Target, an Actinomycetes monooxygenase: MLGNFPSGVAVIAARDEEGPAGFACQSFSSLSLDPPLVLFLVGRASASWPRIARAGAFCATVLGGEQGGLCRAFAVSGADKFAGVAHTPAPVTGSPLLAGGTAWADCVIRAVHTGGDHLIVVGRIEALGTTGDGEPLVFHRGRFRELRAPEGPGSGSARAG

Starting minibinder, 64 residues: SDFSFFADNYSDEIKELLQIEYEIAEKQLEYLEENGEDDSEVTRFFRIVDTSFLSIVRRLFYNS

In silico complex, binder last:
């Protein structure tokens, strides 16, 4: 089951006066190491985006390989996305940081650009982290205590996901 | 699979952006493999994100 779920899905979450809001995003990407910037794409018709925009901030939680059910829950429109979903306030913005992910970035929105039927949202990372012993994405050259080293140049073409 | 719908929703402009970001992520992983501290939280974070993004873009464009 989980083998069919693409790794690297992130939930983009924010909080407003109505509570937490967010959506599952396959376009979450790094943009810059210095300054530390990320981006994501969101459809212009997204029900979540107006709430995230109003918050001016978000936390991106990169889902682990076992979180396919969570991903499906966030891909469906509706008010119940956060029902039963463990989260804590992210350290700088207070945006919902979901439990069980492999990494997270606590961000302030810096820019929004248009791209046809989507918006390109740029966030500055204010805090980031990797979560404990959750199942990590594949690494070949390094250890997060139990992680392997990143892959060397001799295996570079094996970056196939 | 329901996940192929992202590729169907993207304009040509967005697809070009995703290809550019794919190339950037490849270069960042190469940089981090050569220069990053393995136990640095910053290095681990960007490695996770870039690896995840490459996997997703491949699935979106190859529909597999």
């Amino acid at each position: 089951m989980l083998g069919n779920f693409p790794s690297g899905v992130a939930v983009i979450a924010a909080r407003d006066e109505e509570g937490p809001a967010g959506f599952a995003c396959q376009s979450f990407s790094s943009l810059s190491l210095d300054p530390p910037l990320v981006l994501f794409l969101v459809g212009r018709a997204s029900a979540s985006w107006p709430r995230i925009a109003r918050a001016g901030a978000f936390c991106a939680t990169v889902l682990g390989g076992e979180q396919g059910g969570l991903c499906r829950a966030f891909a469906v429109s509706g008010a119940d996305k956060f029902a039963g979903v463990a989260h804590t306030p992210a350290p700088v913005t207070g945006s919902p940081l979901l439990a069980g992910g492999t990494a997270w970035a606590d961000c302030v929105i810096r820019a929004v650009h248009t791209g046809g039927d989507h918006l390109i949202v740029v966030g500055r990372i204010e805090a980031l982290g990797t979560t404990g012993d959750g199942e990590p994405l594949v690494f070949h050259r390094g250890r997060f205590r139990e992680l392997r080293a990143p892959e060397g140049p001799g295996s570079g073409s094996a970056r196939a996901g | 699979s329901d996940f192929s719908f992202f590729a169907d929703n993207y304009s040509d402009e967005i697809k070009e952006l995703l290809q550019i970001e794919y190339e950037i992520a490849e270069k960042q992983l190469e940089y981090l493999e050569e220069n990053g501290e393995d136990d640095s939280e910053v290095t681990r974070f960007f490695r996770i994100v870039d690896t995840s993004f490459l996997s997703i873009v491949r699935r979106l464009f190859y529909n597999s």

The site centers on target residues Q26 to L33, flanked by L41, H118 and I120 and by a hydrophobic patch of A103, W104, A105, I125 and L128. The binder covers it with an N-terminal loop and two helices. All structures, and all gains or losses in binding, are computed rather than measured. Mutations are always in the binder.

The first mutant combines Y10Q, F45M and S55D. Loop residue Y10 rests on target L41 and H118, while in helix 2, F45 fills the hydrophobic patch and S55 grazes target S7. Were the binder to take these on, the predicted result would be a large loss of binding. No reliable pose emerges. Losing two aromatic rings is a plausible cause.

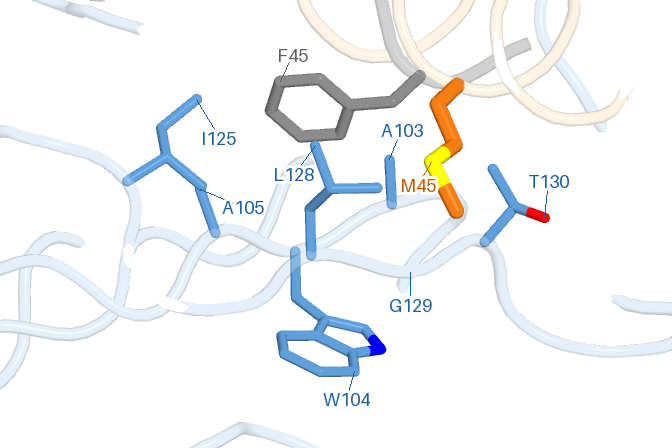
F45M overlaid on the earlier pose near target A103, W104 and I125, with the old side chain gray, the new one orange and target residues blue. Dashes in these pictures mark polar contacts in a single prediction; the text goes by what most predictions agree on, which may be fewer bonds.

E33Y, R44G and R58E change residues with no steady contact, apart from R44 brushing target T130. The modelled interaction suffers badly, and the binder cannot be placed with confidence. Contacts do not explain this, though glycine may destabilize helix 2.

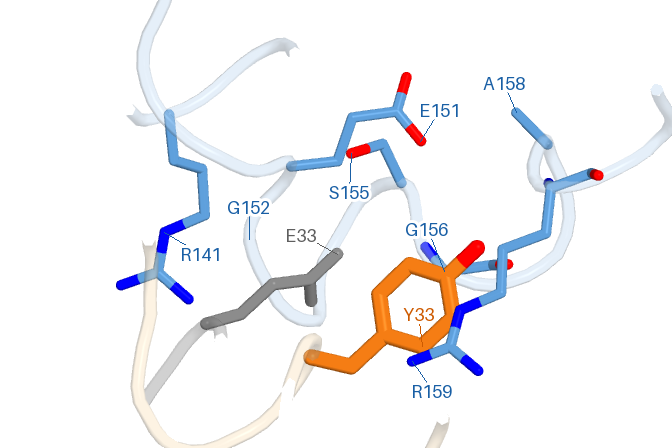
E33Y overlaid on the earlier pose near target R141, E151 and R159.

E21Q alters a helix 1 glutamate that hydrogen-bonds to target S29 and lies against L39. It is predicted to strengthen binding greatly, and this mutant becomes the working design. In a shifted pose, Q21 keeps the S29 bond and adds one to the target S30 backbone, while binder D50 loses its bond to S30. The amide probably helps because it can donate a hydrogen bond and avoids burying a charge.

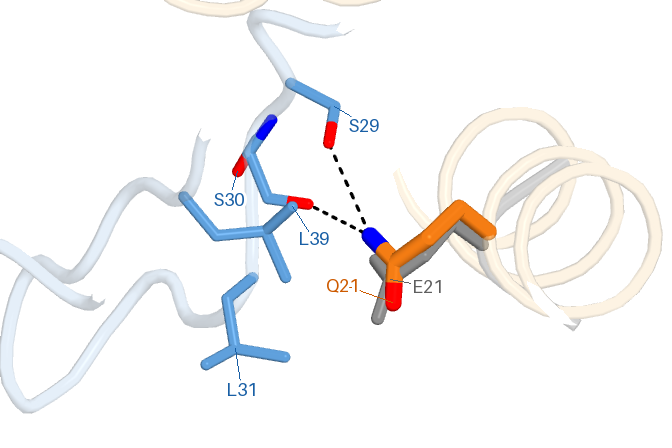
E21Q beside target S29, S30, L31 and L39.

F3Y adds a hydroxyl to a loop residue that only skims target Q26. The expected result is essentially no change in binding, so it is not kept. Y3 finds no steady partner, although binder F5 gains contact with target F5 and A75.

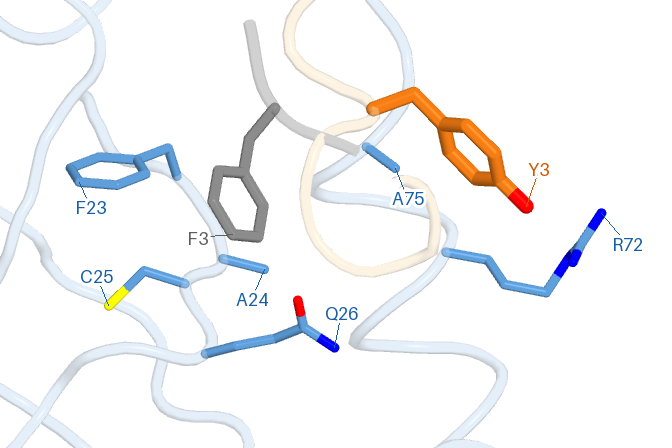
F3Y near target F23, Q26 and A75.

I56T replaces a helix 2 residue lying on target G8 and Q26. The computed interaction is about the same, and I56 stays. Threonine retains Q26 and hydrogen-bonds to the G8 backbone, perhaps an even trade for the lost hydrophobic surface.

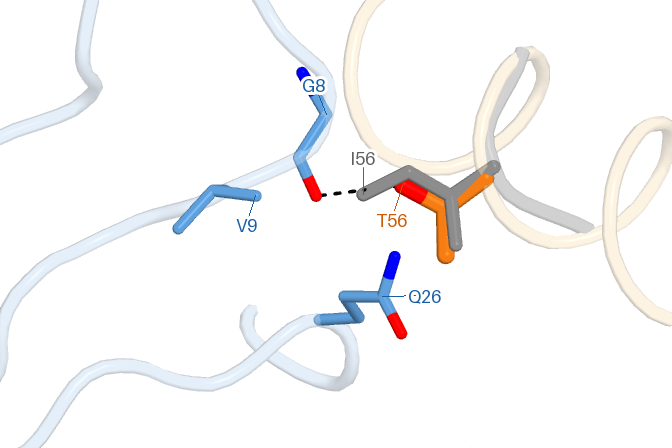
I56T beside target G8, V9 and Q26.

L18T, Q21N and F46I come together. L18 grazes target L41, Q21 bonds to target S29 and S30, and F46 covers target S30, L33 and I125. The screen predicts much weaker binding, with no dependable pose. Asparagine may be too short for glutamine's bonds, and isoleucine may not replace the ring, but these effects cannot be separated.

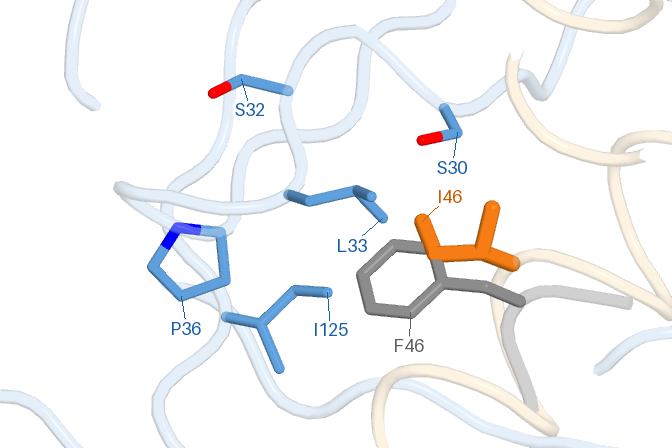
F46I overlaid on the earlier pose near target S30, L33 and I125.

The next mutant carries D2P, L32S and I56R. D2 and L32 lightly touch target A75 and L33, respectively, and I56 sits on target G8 and Q26. Adopting them would bring a large predicted loss, and the pose becomes uncertain. Since threonine is tolerated at 56, arginine's bulk or charge is a suspect, though either other mutation could contribute.

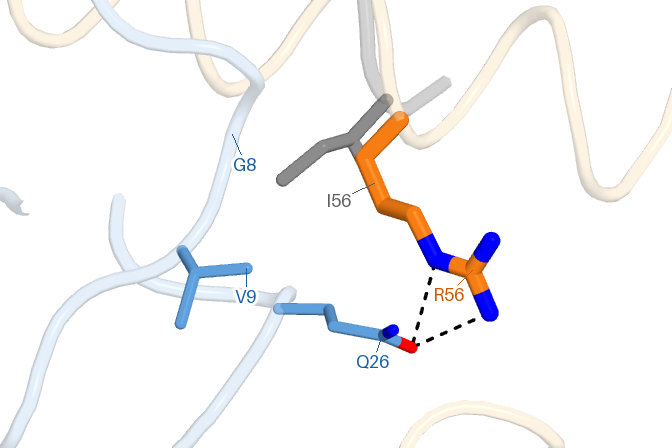
I56R near target G8, V9 and Q26.

A7V, Q28E and F45L affect a backbone hydrogen bond from A7 to target Q26, the contacts of Q28 with target S30 and L33, and the ring in the hydrophobic patch. The modelled interaction suffers severely, leaving no trustworthy pose. Leucine may underfill the patch, or a charge beside S30 may be costly.

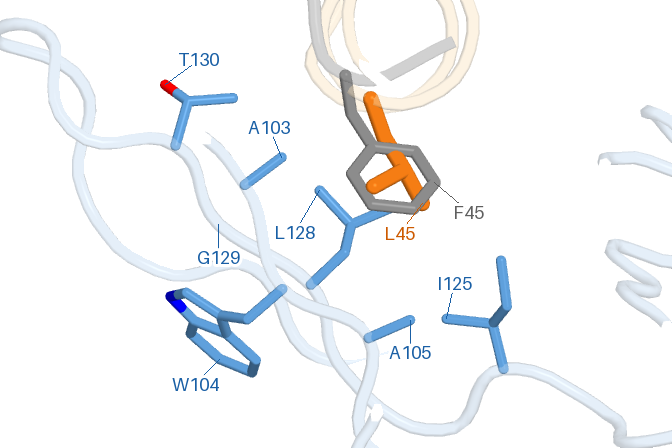
F45L overlaid on the earlier pose near target A103, W104, I125 and L128.

Y10S removes a ring that leans on target H118. It is predicted to weaken binding, so the working design still carries only E21Q. S10 holds no steady contact and the pose shifts. New loop contacts with target F23, A75 and S77 apparently do not make up for the ring.

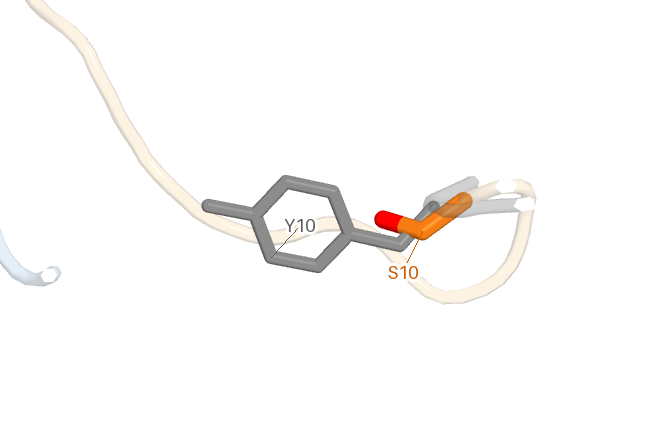
Y10S, with the old binder overlaid on the new pose.

I14V, E41A and D50N follow. I14 meets target L41 and H118, E41 hydrogen-bonds to target T130 and touches G134 and L137, and D50 brushes target S30. The predicted result is improved binding, and all three enter the working design. V14 keeps H118, A41 keeps only L137, and N50 remains marginal. Fewer contacts do not explain a gain, but shedding two carboxylates may lower the cost of excluding water.

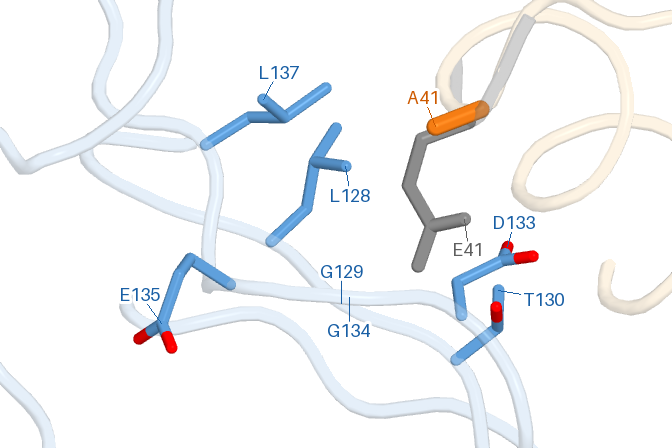
E41A near target T130, G134 and L137.

S1M, F3R and F53A replace a serine grazing target S46, a ring on target Q26, and a helix 2 ring across target S27 and S29. The computed interaction suffers greatly. M1 and R3 make no steady contacts, and A53 scarcely reaches S29. The gap left at 53 is a likely cause, though it is not tested alone.

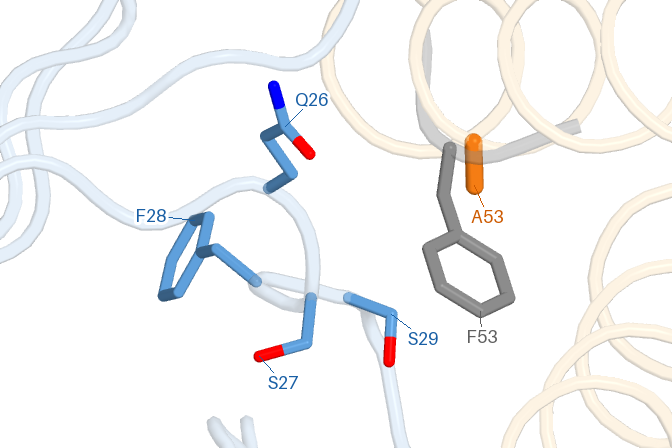
F53A beside target Q26, S27, F28 and S29.

S4A, L17V and V42R change residues that respectively skim target Q26, rest on I120 and rest on F144. The screen predicts stronger binding, and the working design takes all three. A4 now meets target C25, and V17 meets target L41. R42 keeps F144 and hydrogen-bonds to the target L33 backbone. Its long stem and polar tip may suit this spot, but the credit belongs to the set.

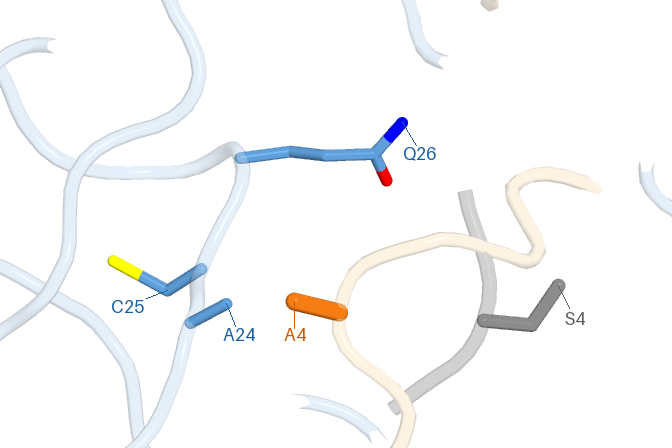
S4A near target A24, C25 and Q26, with the old binder overlaid on the new pose.

F3Y returns with A7G and S52N. F3 now lies on target A75, A7 has no steady partner, and S52 touches target G8. Taking these on would leave predicted binding about level, so they are set aside. Y3 loses A75 while N52 reaches target S7 as well as G8, changes that may offset each other.

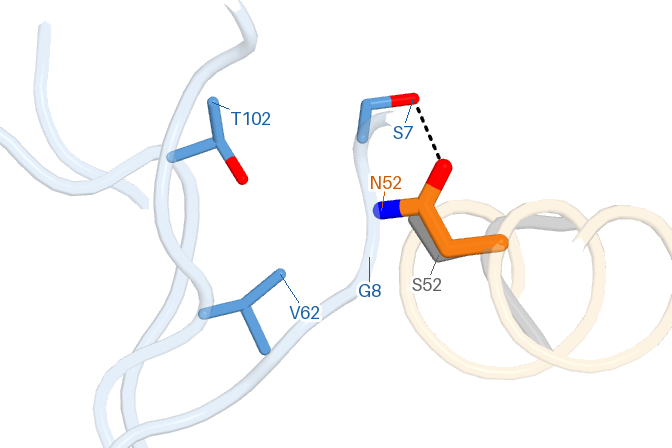
S52N near target S7, G8, V62 and T102.

F53M, L54V and I56T all lie in helix 2. F53 covers target S27 and S29, L54 has no steady contact, and I56 meets target G8, V9 and Q26. The modelled interaction is essentially unaffected, and the working design stands. T56 keeps only Q26, but M53 retains both serines, suggesting that nonpolar bulk can stand in for the ring.

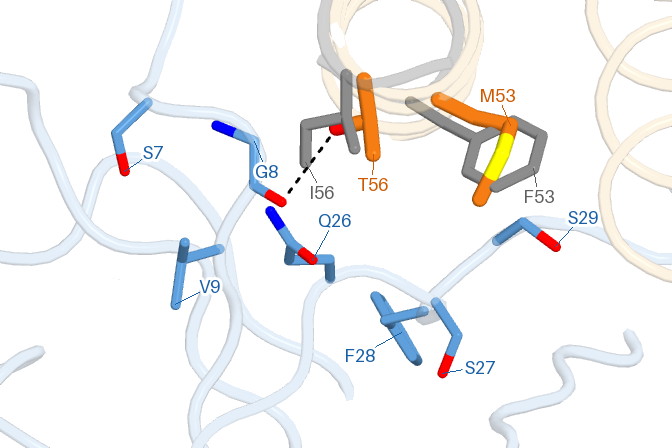
F53M and I56T near target G8, Q26, S27 and S29.

D2Y, V14W and L32M change a salt bridge to target K81 and contacts with target H118 and L33, respectively. They are predicted to weaken binding sharply. Y2 loses the bridge and M32 only brushes L33. W14 spreads over target L41, G115, H118 and I120, yet binder V17 loses L41 and binder F5 loses target V9 and C71. The missing charge pair or crowding by tryptophan may outweigh the new packing.

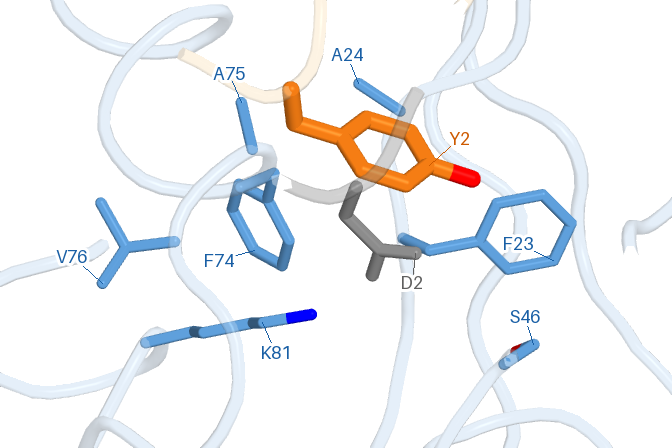
D2Y near target F74, A75 and K81.

F3Y is tried alone again, with F3 resting on target A75. The expected result is no appreciable change, and F3 stays. Y3 only grazes A75, suggesting that this contact contributes little.

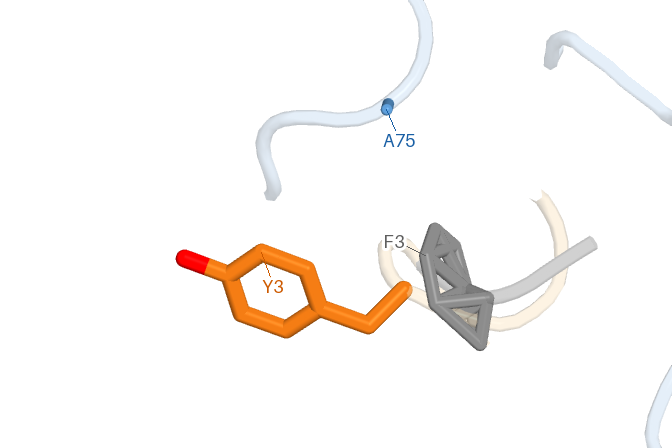
F3Y beside target A75.

Q28R replaces the helix 1 glutamine that hydrogen-bonds to target S30 and lies against L33. The predicted interaction suffers heavily, and the mutation is dropped. R28 keeps both contacts and adds bonds to the target S30 and L31 backbone, while binder I24 loses L31. The contacts alone do not explain so large a loss. Accommodating a longer, charged side chain may cost more than the bonds return.

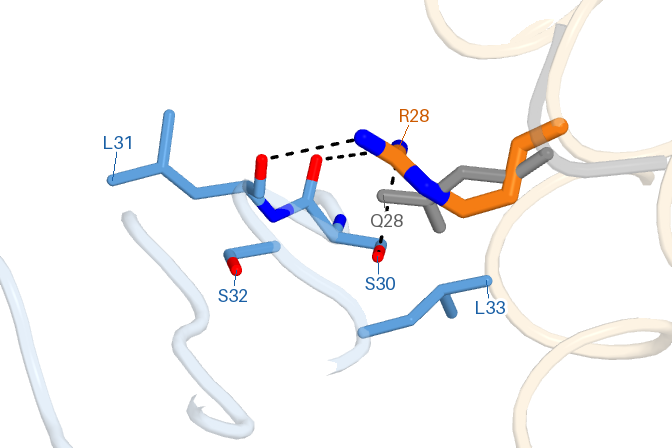
Q28R beside target S30, L31, S32 and L33.

The best design carries S4A, I14V, L17V, E21Q, E41A, V42R and D50N, and is predicted to bind far better than the start: SDFAFFADNYSDEVKEVLQIQYEIAEKQLEYLEENGEDDSARTRFFRIVNTSFLSIVRRLFYNS

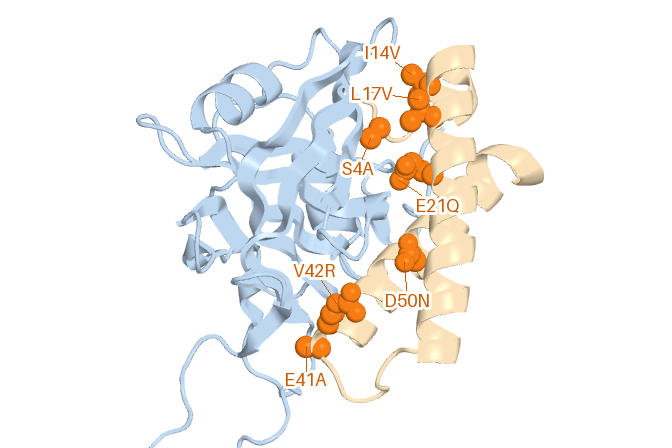
The final complex, with the target pale blue, the binder pale orange and side chains that differ from the start as orange spheres.

The predictions favor neutral amides facing target S29 and S30, with single mutations supporting glutamine at binder positions 21 and 28. They also favor tyrosine over serine at 10, against target H118. Helix 2 supplies hydrophobic packing through F45 in the patch around target W104, F46 by target L33, and phenylalanine or methionine at 53, although these positions are varied only in combination. Also favored, again only as sets, are small nonpolar residues at 4, 14, 17 and 41, asparagine at 50, and arginine at 42 reaching the target L33 backbone. Binder D2 appears worth keeping opposite target K81, while position 3 tolerates tyrosine and 56 tolerates threonine.

The predictions disfavor glutamate at 21, arginine at 28, and combinations that shrink the helix 2 anchors at 45 or 46 or cut 53 down to alanine. Extra contacts from a larger side chain do not by themselves mean better predicted binding.